Q: A histidine stands on a loop of bacterial glucose 1-dehydrogenase, beside a patch of oily side chains. A nanobody is modelled against this site, starting from these sequences.

Target: MNADQVSLAGKVAIVTGAGMGMGAATARLLAARGAKVVVSDINGDAATATRDRIRAEGGTAETVLCDVAQEDQVEALVAATVAAFGRLDCAVNNAAITPDTLPIAEADMAIFDKVLNVDLRSVMLCMKYEIRQMLAQGSPGSIVNVGSVSSVRPQPHNAAYVAAKHGVIGLTKTGSLEYAPRGIRVNAVLPGAIDTPMLRGALDATGFTEEQFAPALSLFGRFGKPEEVAEASAWLCSDAASYVTGHSLAVEGGYLTR

Nanobody: QVQLVESGGGPVEAGGSLRLSCAASGRTEGIIFMAWFRQAPGKEREFLSVLLYKPTSPSIADSVKGRFTMSRDPAKITVYLQMNGLKPEDTAVYYCAALEGVSFFAPRSVRGYLDWGQGTQVTVSS

Here is the predicted structure of the unmutated complex.
Amino acid sequence: MNADQVSLAGKVAIVTGAGMGMGAATARLLAARGAKVVVSDINGDAATATRDRIRAEGGTAETVLCDVAQEDQVEALVAATVAAFGRLDCAVNNAAITPDTLPIAEADMAIFDKVLNVDLRSVMLCMKYEIRQMLAQGSPGSIVNVGSVSSVRPQPHNAAYVAAKHGVIGLTKTGSLEYAPRGIRVNAVLPGAIDTPMLRGALDATGFTEEQFAPALSLFGRFGKPEEVAEASAWLCSDAASYVTGHSLAVEGGYLTR
Amino acid sequence: QVQLVESGGGPVEAGGSLRLSCAASGRTEGIIFMAWFRQAPGKEREFLSVLLYKPTSPSIADSVKGRFTMSRDPAKITVYLQMNGLKPEDTAVYYCAALEGVSFFAPRSVRGYLDWGQGTQVTVSS
């Protein structure tokens, strides 16, 4: 019998935004640790690619298409998870969109609203239906909300993103307070600059290389790997983190120390 | 809060060189980017170069690469734009800009900077 408390064997997990980047790496790691994983994304082809990779690696996964900004689709995501795997034990609320890029005085309020809807309101929607299911099961659970270093530090030009990611911390603390007595833990991870297609595109636009730019974002002088963030999320999902709730775990290469 | 003062402009013959300076004063400890832009008569402000201040790493616009270089004074909050092989098309007001905080948007965008100098005129005669 595996006594390893970092194992997710027998657990069912949802990962949102799991078609690429940190979400895909998280879904793969949870499956490698023995979870049955629902790979959820708004992009069906990307979600299918992640699922197929998990299955090729010997894991168990199914896809569910979901726009996390739509309440009925979030409710359906949780229902589909139960239909596929019989239960819900953990969730990683990772879906997000590209940050806004204008000074506050020049903000486009349609973009502001969109960022809030996807990066903040979606976390509330996911928590609502994930917690409802865990309560209906009468079983322990673990929810990981993906914030950012922008959850605790301002960034110029990213007012909507910063507001949304700060708000995720509030939801995390509130969910933890309300549901810890019922064995449901709620935590956040706060990634720094992580090597994803989105970050690479943004870097290319600057005209700087990673070697030039990353020292401003990391004491290690490099971007983090998606897998390095996935480890924190997997640990928080696991029984090894059984006394951890309401916490925001920074995975940011020392950025916040400086 | 941050004050930026450009200097070193003036008339120069085609093919000549100039070195522009931008001295920053006031609250400067948080500066991450310092940049040079120019504005020719009747045209919009054009990006020329940006320096990541800590650690120091310059990036130069393709249009002036090989002719312009950007550097900083190791002892002062001052950046330089070295301009070689000047052409009449380089005639413009040259502006220095600074930004506190890390941004992927700001380095090359006029709209990314809130702190600007008054500008210094460069006039290249034929």
């Amino acid at each position: 019998m595996n006594a390893d408390q970092v194992s997710l064997a027998g657990k069912v997990a949802i990962v949102t935004g799991a078609g690429m980047g940190m979400g895909a790496a998280t879904a793969r790691l949870l499956a490698a640790r023995g979870a049955k994983v629902v790979v959820s994304d708004i992009n069906g082809d990307a979600a299918t690619a992640t699922r197929d990779r998990i299955r090729a690696e010997g894991g168990t996964a199914e896809t569910v298409l979901c726009d996390v900004a739509q309440e009925d689709q979030v409710e359906a995501l949780v229902a589909a998870t139960v239909a596929a795997f019989g239960r819900l034990d953990c969730a990683v609320n990772n879906a997000a969109i590209t940050p806004d890029t204008l000074p506050i005085a020049e903000a486009d309020m349609a973009i502001f609203d969109k960022v809030l809807n996807v990066d903040l309101r979606s976390v509330m929607l996911c928590m609502k239906y994930e917690i409802r299911q865990m309560l209906a099961q009468g079983s322990p659970g673990s929810i990981v909300n993906v914030g950012s270093v922008s959850s605790v530090r301002p960034q110029p030009h990213n007012a909507a993103y910063v507001a949304a990611k700060h708000g995720v911390i509030g939801l995390t603390k509130t969910g933890s307070l309300e549901y810890a007595p019922r064995g449901i833990r709620v935590n956040a991870v706060l990634p720094g600059a992580i090597d994803t297609p989105m970050l690479r595109g943004a870097l290319d636009a600057t005209g700087f290389t990673e070697e030039q730019f990353a020292p401003a974002l990391s004491l290690f002088g490099r971007f983090g790997k998606p897998e390095e963030v996935a480890e924190a999320s997997a640990w928080l999902c696991s029984d090894a983190a059984s006394y951890v709730t309401g916490h925001s775990l920074a995975v940011e290469g020392g950025y916040l120390t400086r | 809060q941050v004050q930026l003062v450009e200097s070193g402009g003036g008339p120069v013959e085609a093919g000549g060189s100039l070195r522009l300076s931008c001295a920053a004063s006031g609250r400067t400890e948080g500066i991450i980017f310092m940049a040079w832009f120019r504005q020719a008569p009747g045209k919009e402000r054009e990006f020329l170069s940006v320096l990541l201040y800590k650690p120091t790493s310059p990036s130069i616009a393709d249009s002036v690469k090989g002719r312009f270089t950007m550097s900083r004074d190791p002892a002062k909050i001052t950046v330089y734009l070295q301009m070689n092989g000047l052409k009449p098309e380089d005639t413009a007001v040259y502006y220095c800009a600074a930004l506190e905080g890390v941004s992927f948007f700001a380095p090359r965008s006029v709209r990314g900077y809130l702190d600007w100098g008054q500008g210094t005129q460069v006039t290249v005669s034929s």

How does it sit?

A: Its CDR3 loop reaches that histidine, target H157, and the helix bearing L199 and A202, while CDR2 lies along target G207 to P215. Numbering is sequential, without an antibody scheme. Every structure and binding effect here, however believable, is computed rather than measured.

Q: What happens with the binder substitutions L52V, F104S, F105I and G112H?

A: Predicted affinity falls sharply, and no reliable pose emerges. Binder F104 normally nestles among target L199, A202, L203, T206, F213 and L217. Small, polar serine would leave that hydrophobic pocket empty, a plausible cause, though the other substitutions may contribute.

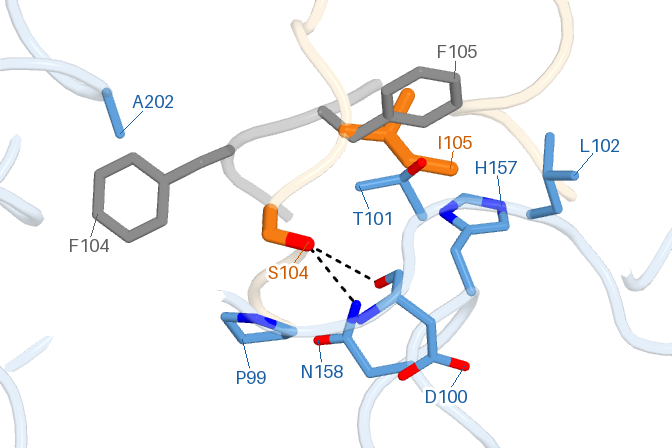
F104S and F105I near target T101, H157 and A202, with old side chains gray, new ones orange and target residues blue. These views use one predicted model apiece and draw its polar contacts as dashes; a bond that most other predictions lack is treated as absent in the text.

Q: And S57Q, F105Y and L114D?

A: The modelled interaction gets much weaker. Binder Q57 gains a hydrogen bond to target Q212, but binder L99, S103, Y105 and G112 all lose hold of target H157, which the new D114 only grazes. Losing that cluster probably outweighs the gain.

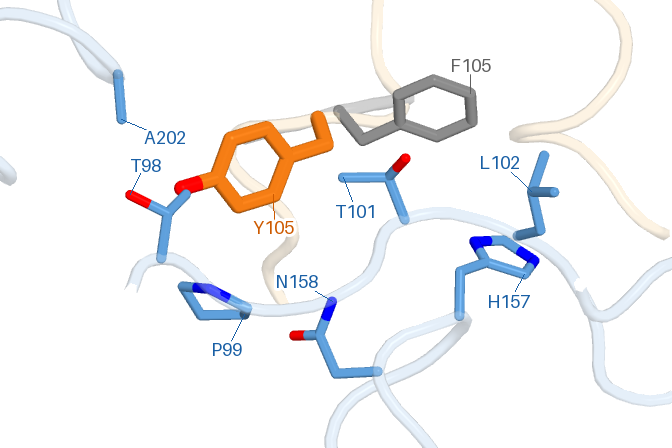
F105Y beside target T101 and H157.

Q: What about S57F, L99V, G101S and F105L?

A: This variant is computed to be highly unfavorable, with an uncertain placement. Binder L99 and F105 both lean on target H157 in the starting design, and smaller side chains may fall short of it.

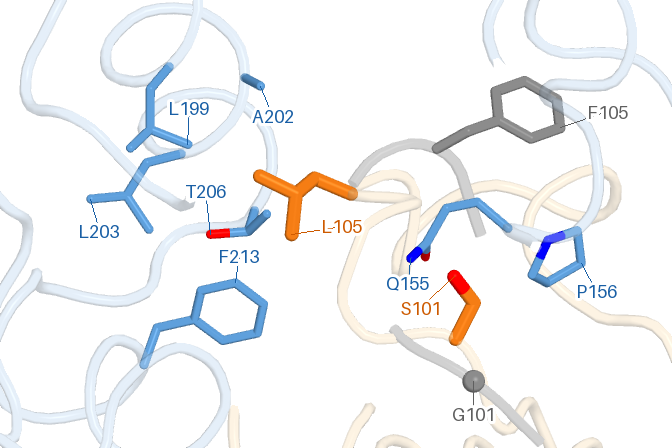
F105L and G101S, with target P156, A202 and F213.

Q: How do S59R, S103D and F104L fare?

A: Predicted affinity drops steeply, leaving no trustworthy pose. The original serines hydrogen-bond to the target, S59 to the G207 backbone and S103 to H157. Charged replacements may not preserve those bonds, and leucine offers the pocket less surface than phenylalanine.

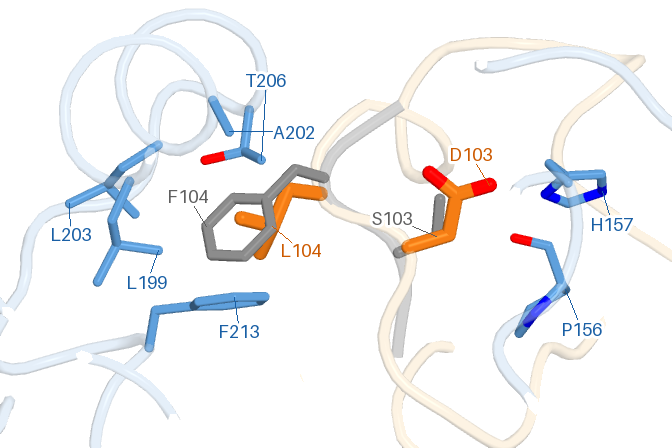
F104L and S103D, with target H157, L199 and F213.

Q: And L52N, F105Y and P107R?

A: The result is computed to be very unfavorable, and the binder's position is unresolved. Its L52 ordinarily touches target F208 and F213, and its P107 touches T206. Polar asparagine and charged arginine seem poor partners for this largely nonpolar surface.

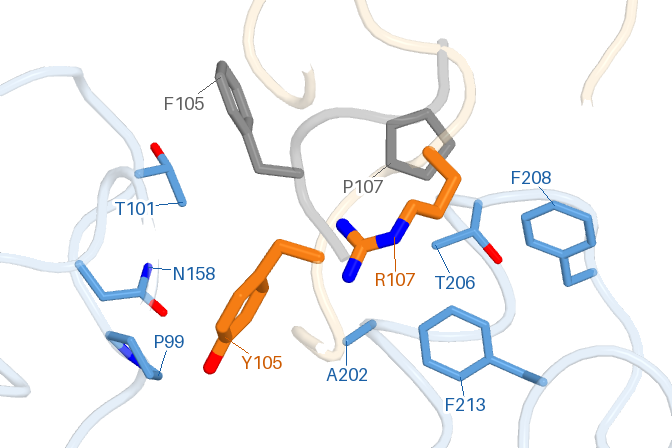
F105Y and P107R, with target T101, T206 and F208.

Q: What comes of P55Y, V102L, A106L and P107I?

A: Predicted affinity rises, and this variant becomes the running best. Binder Y55 adds target A216 to its contact with P215. Binder L102 keeps target L217 and trades F213 for Y255. Where alanine only brushed target H157, binder L106 rests against it and against target L102 and P103. Binder I107 keeps target T206 and adds F208. Larger side chains plausibly bury more nonpolar surface, though none earns the credit alone.

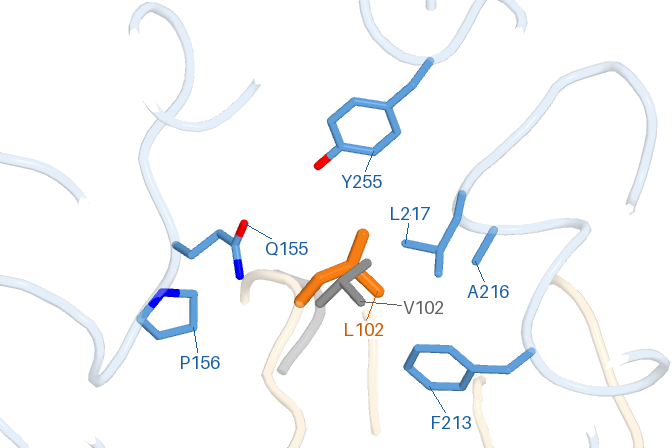
V102L among target F213, L217 and Y255.

Q: On that design, what do S59I, L99N and E100W do?

A: They make the modelled interaction far weaker, with no dependable pose. Isoleucine lacks the hydroxyl that binder S59 offers the backbone of target T206 and G207, and asparagine removes a nonpolar partner of target H157. Either could matter, as could tryptophan's bulk.

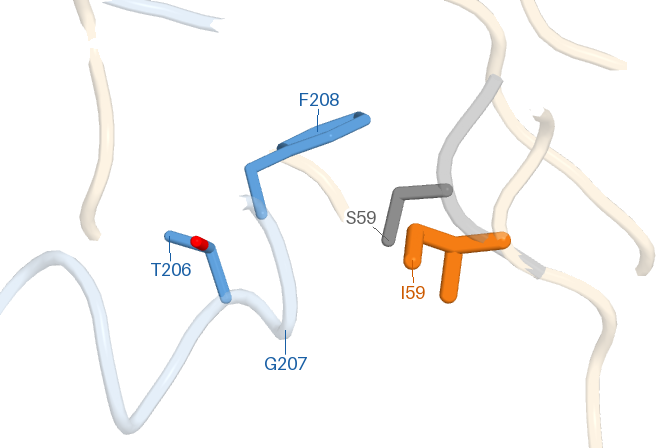
S59I beside target T206, G207 and F208.

Q: What about Y55R, T56D, S59K and F105L?

A: Predicted affinity falls a long way, and the docking is uncertain. The binder gives up aromatic rings that meet target P215 and A216 on one side and T101, A202 and A205 on the other. Lysine is also probably too long to copy serine's backbone bonds.

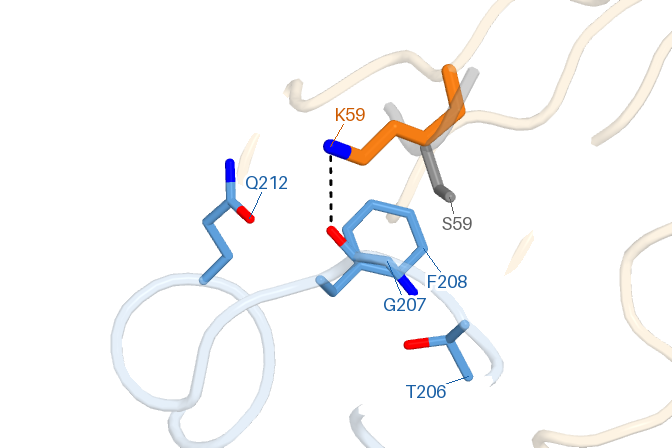
S59K near target G207, F208 and Q212.

Q: And P58T, E100S and F105Y?

A: These are computed to be favorable and join the running best. The substituted positions keep their partners: binder T58 bonds through its backbone to target Q212, S100 skims P156, and Y105 meets T101, A202 and A205. Binder S57, however, gains contact with target F208 and a hydrogen bond to the Q212 backbone. Removing the neighboring proline may let CDR2 settle closer. F105Y also appears in earlier unfavorable variants, so its own effect remains unclear.

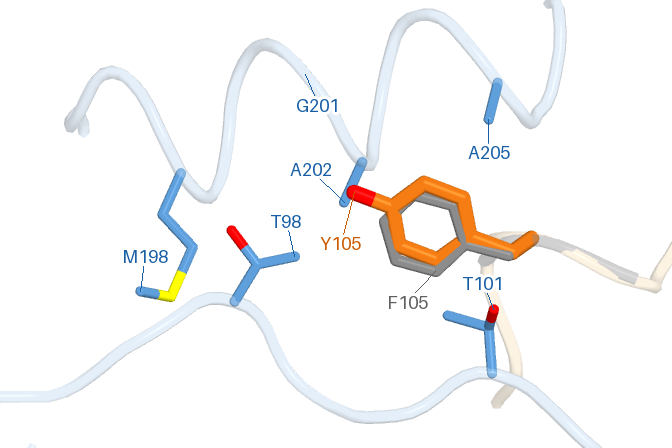
F105Y beside target T101, A202 and A205.

Q: What follows from S100T, R108E and G112E?

A: A large fall in predicted affinity follows, without a credible pose. Binder R108 touches target T206, and the G112 backbone bonds to target H157. Replacing glycine may distort that backbone, and the added negative charges could repel target E106.

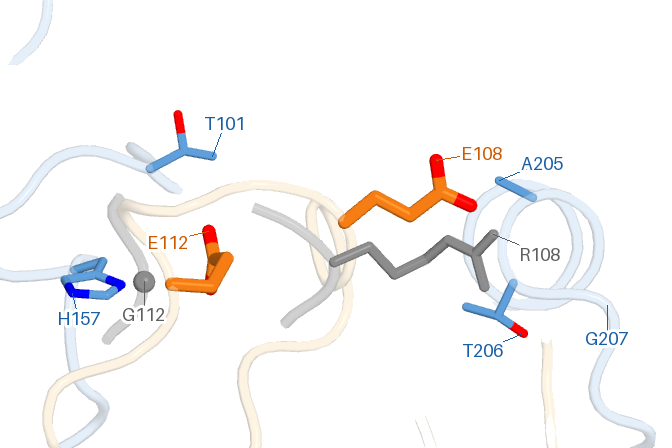
R108E and G112E, with target H157 and T206.

Q: How about Y55D, R108L, R111N and G112Y?

A: The modelled interaction weakens greatly, and the placement is unreliable. In the running best, binder Y55 hydrogen-bonds to target R258 and the P215 backbone, while binder R111 forms a salt bridge with target E106. Aspartate lacks tyrosine's reach and asparagine lacks arginine's charge, so both ends of the interface may loosen.

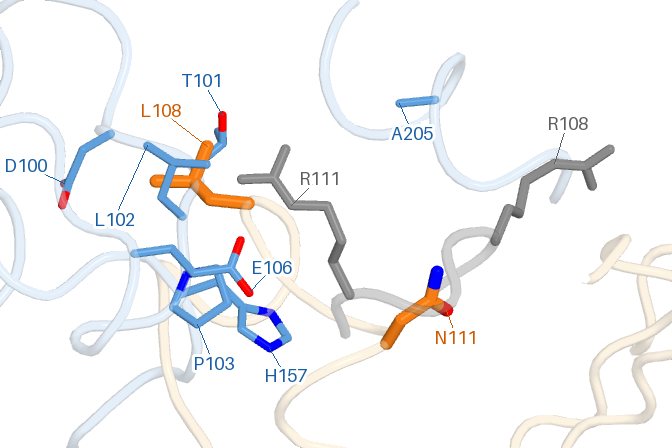
R108L and R111N laid onto the earlier design's pose, near target E106 and H157.

Q: And S59N, F104I, L106I and I107P?

A: This combination is computed to be strongly unfavorable. Binder N59 preserves serine's contacts, but I104 loses target T206 and L217 while picking up L203. Binder I106 lets go of target P103, P107 makes no lasting contact, and S103 loses its bond to target H157. The loss therefore seems to lie in CDR3, where shape matters as well as hydrophobicity.

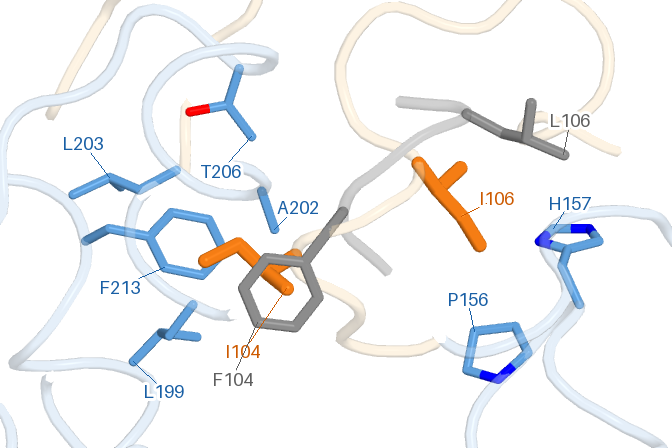
F104I and L106I, with target H157, L199 and F213.

Q: What do L52V, G101Y and I107S give?

A: They give much lower predicted affinity and no settled pose. Binder L52 and I107 both touch target F208, and shortening them probably uncovers its ring. Tyrosine may also crowd target P156, which glycine only just reaches.

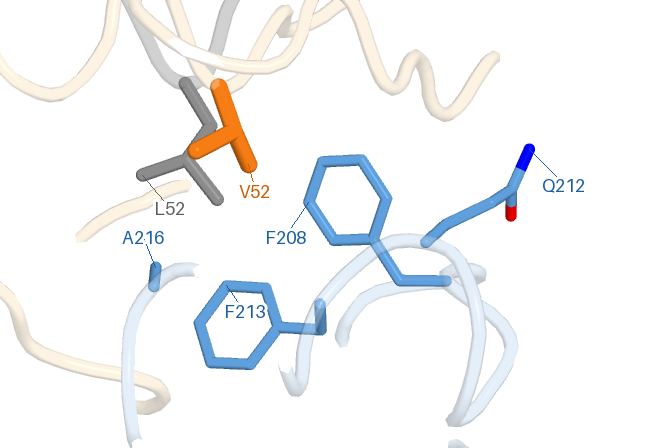
L52V facing target F208, F213 and A216.

Q: What about T58S, S100T and L102F?

A: Predicted affinity is essentially unchanged, so the running best stays. Binder S58 keeps the backbone bond to target Q212, and T100 remains marginal. Binder F102 retains target L217 and Y255 and adds A216, suggesting room for a ring but no clear benefit.

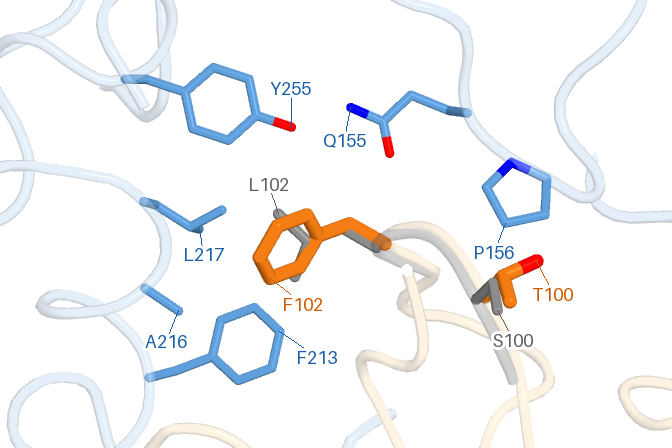
L102F and S100T, with target P156, L217 and Y255.

Q: And L52Y, Y55L, S57D and S59E?

A: The modelled interaction becomes far weaker, with no convincing arrangement. Leucine cannot make the side-chain hydrogen bonds of binder Y55. The acidic residues replace serines bonded to the backbone of target Q212 and G207, where carbonyl oxygens would likely repel them.

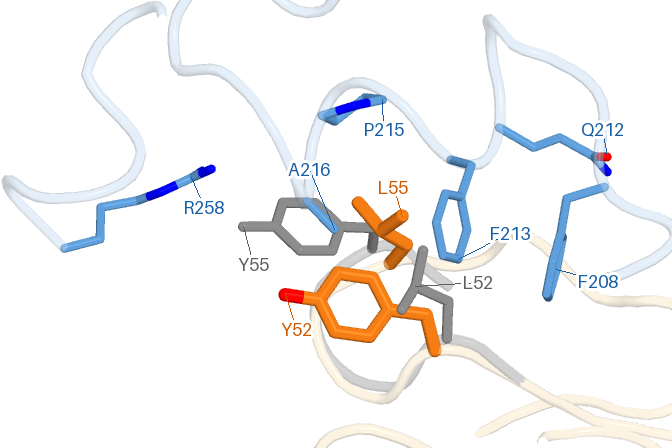
L52Y and Y55L laid onto the earlier design's pose, near target F208, P215 and R258.

Q: How do L52F, G101T and L106I turn out?

A: Predicted affinity falls substantially despite added contacts, including binder F52 with target Q212 and binder T101 with target P156. Binder Y55 loses its bond to target R258, S57 and T58 lose theirs to Q212, and I106 no longer reaches target P103. The bulkier ring may push CDR2 out of position.

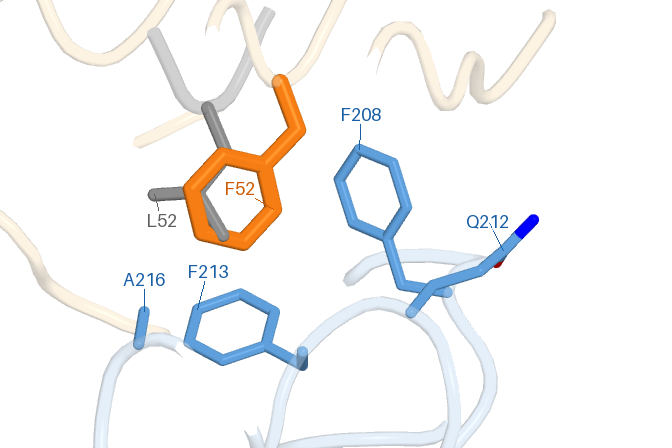
L52F among target F208, Q212 and F213.

Q: What about Y55S, T58S, S100K and L102E?

A: They are computed to be markedly unfavorable. Binder E102 makes new hydrogen bonds to target Q155 and Y255, but puts a charge beside oily L217. Binder S55 bonds to the target Q212 backbone while abandoning P215, A216 and R258, and binder positions 57 to 59 lose their bonds to Q212 and G207. T58S is tolerated in another variant, which points toward the other substitutions.

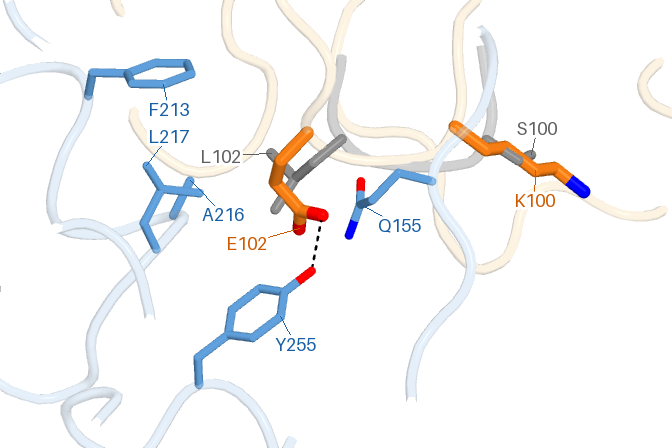
L102E and S100K, with target Q155, L217 and Y255.

Q: Which design is best overall?

A: The one carrying P55Y, P58T, E100S, V102L, F105Y, A106L and P107I. Its predicted affinity is far above the start's, and its modelled interface is confident.

Final nanobody: QVQLVESGGGPVEAGGSLRLSCAASGRTEGIIFMAWFRQAPGKEREFLSVLLYKYTSTSIADSVKGRFTMSRDPAKITVYLQMNGLKPEDTAVYYCAALSGLSFYLIRSVRGYLDWGQGTQVTVSS

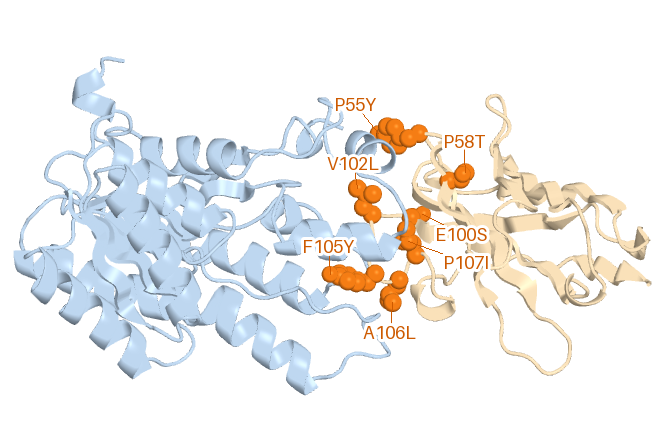
The final complex, target pale blue and binder pale orange, with side chains that differ from the start as orange spheres.

Q: What does this target want from a binder?

A: The predictions favor a hydrophobic center: phenylalanine at binder 104 in the pocket of target L199, A202, F213 and L217, leucine at 52 and isoleucine at 107 against target F208, and leucine or phenylalanine at 102 by target Y255. Around it they favor an aromatic ring at 105, tyrosine at 55, and small polar residues at 57 to 59 that bond to target G207 and Q212. Target H157 is held by binder L99, S103, L106 and the G112 backbone, with binder R111 pairing with target E106 nearby.

They disfavor shrinking the hydrophobic contacts, adding charge along CDR2, replacing binder glycines 101 and 112, and gaining contacts at the expense of existing hydrogen bonds. Because the substitutions come in groups, each single-position preference remains an inference.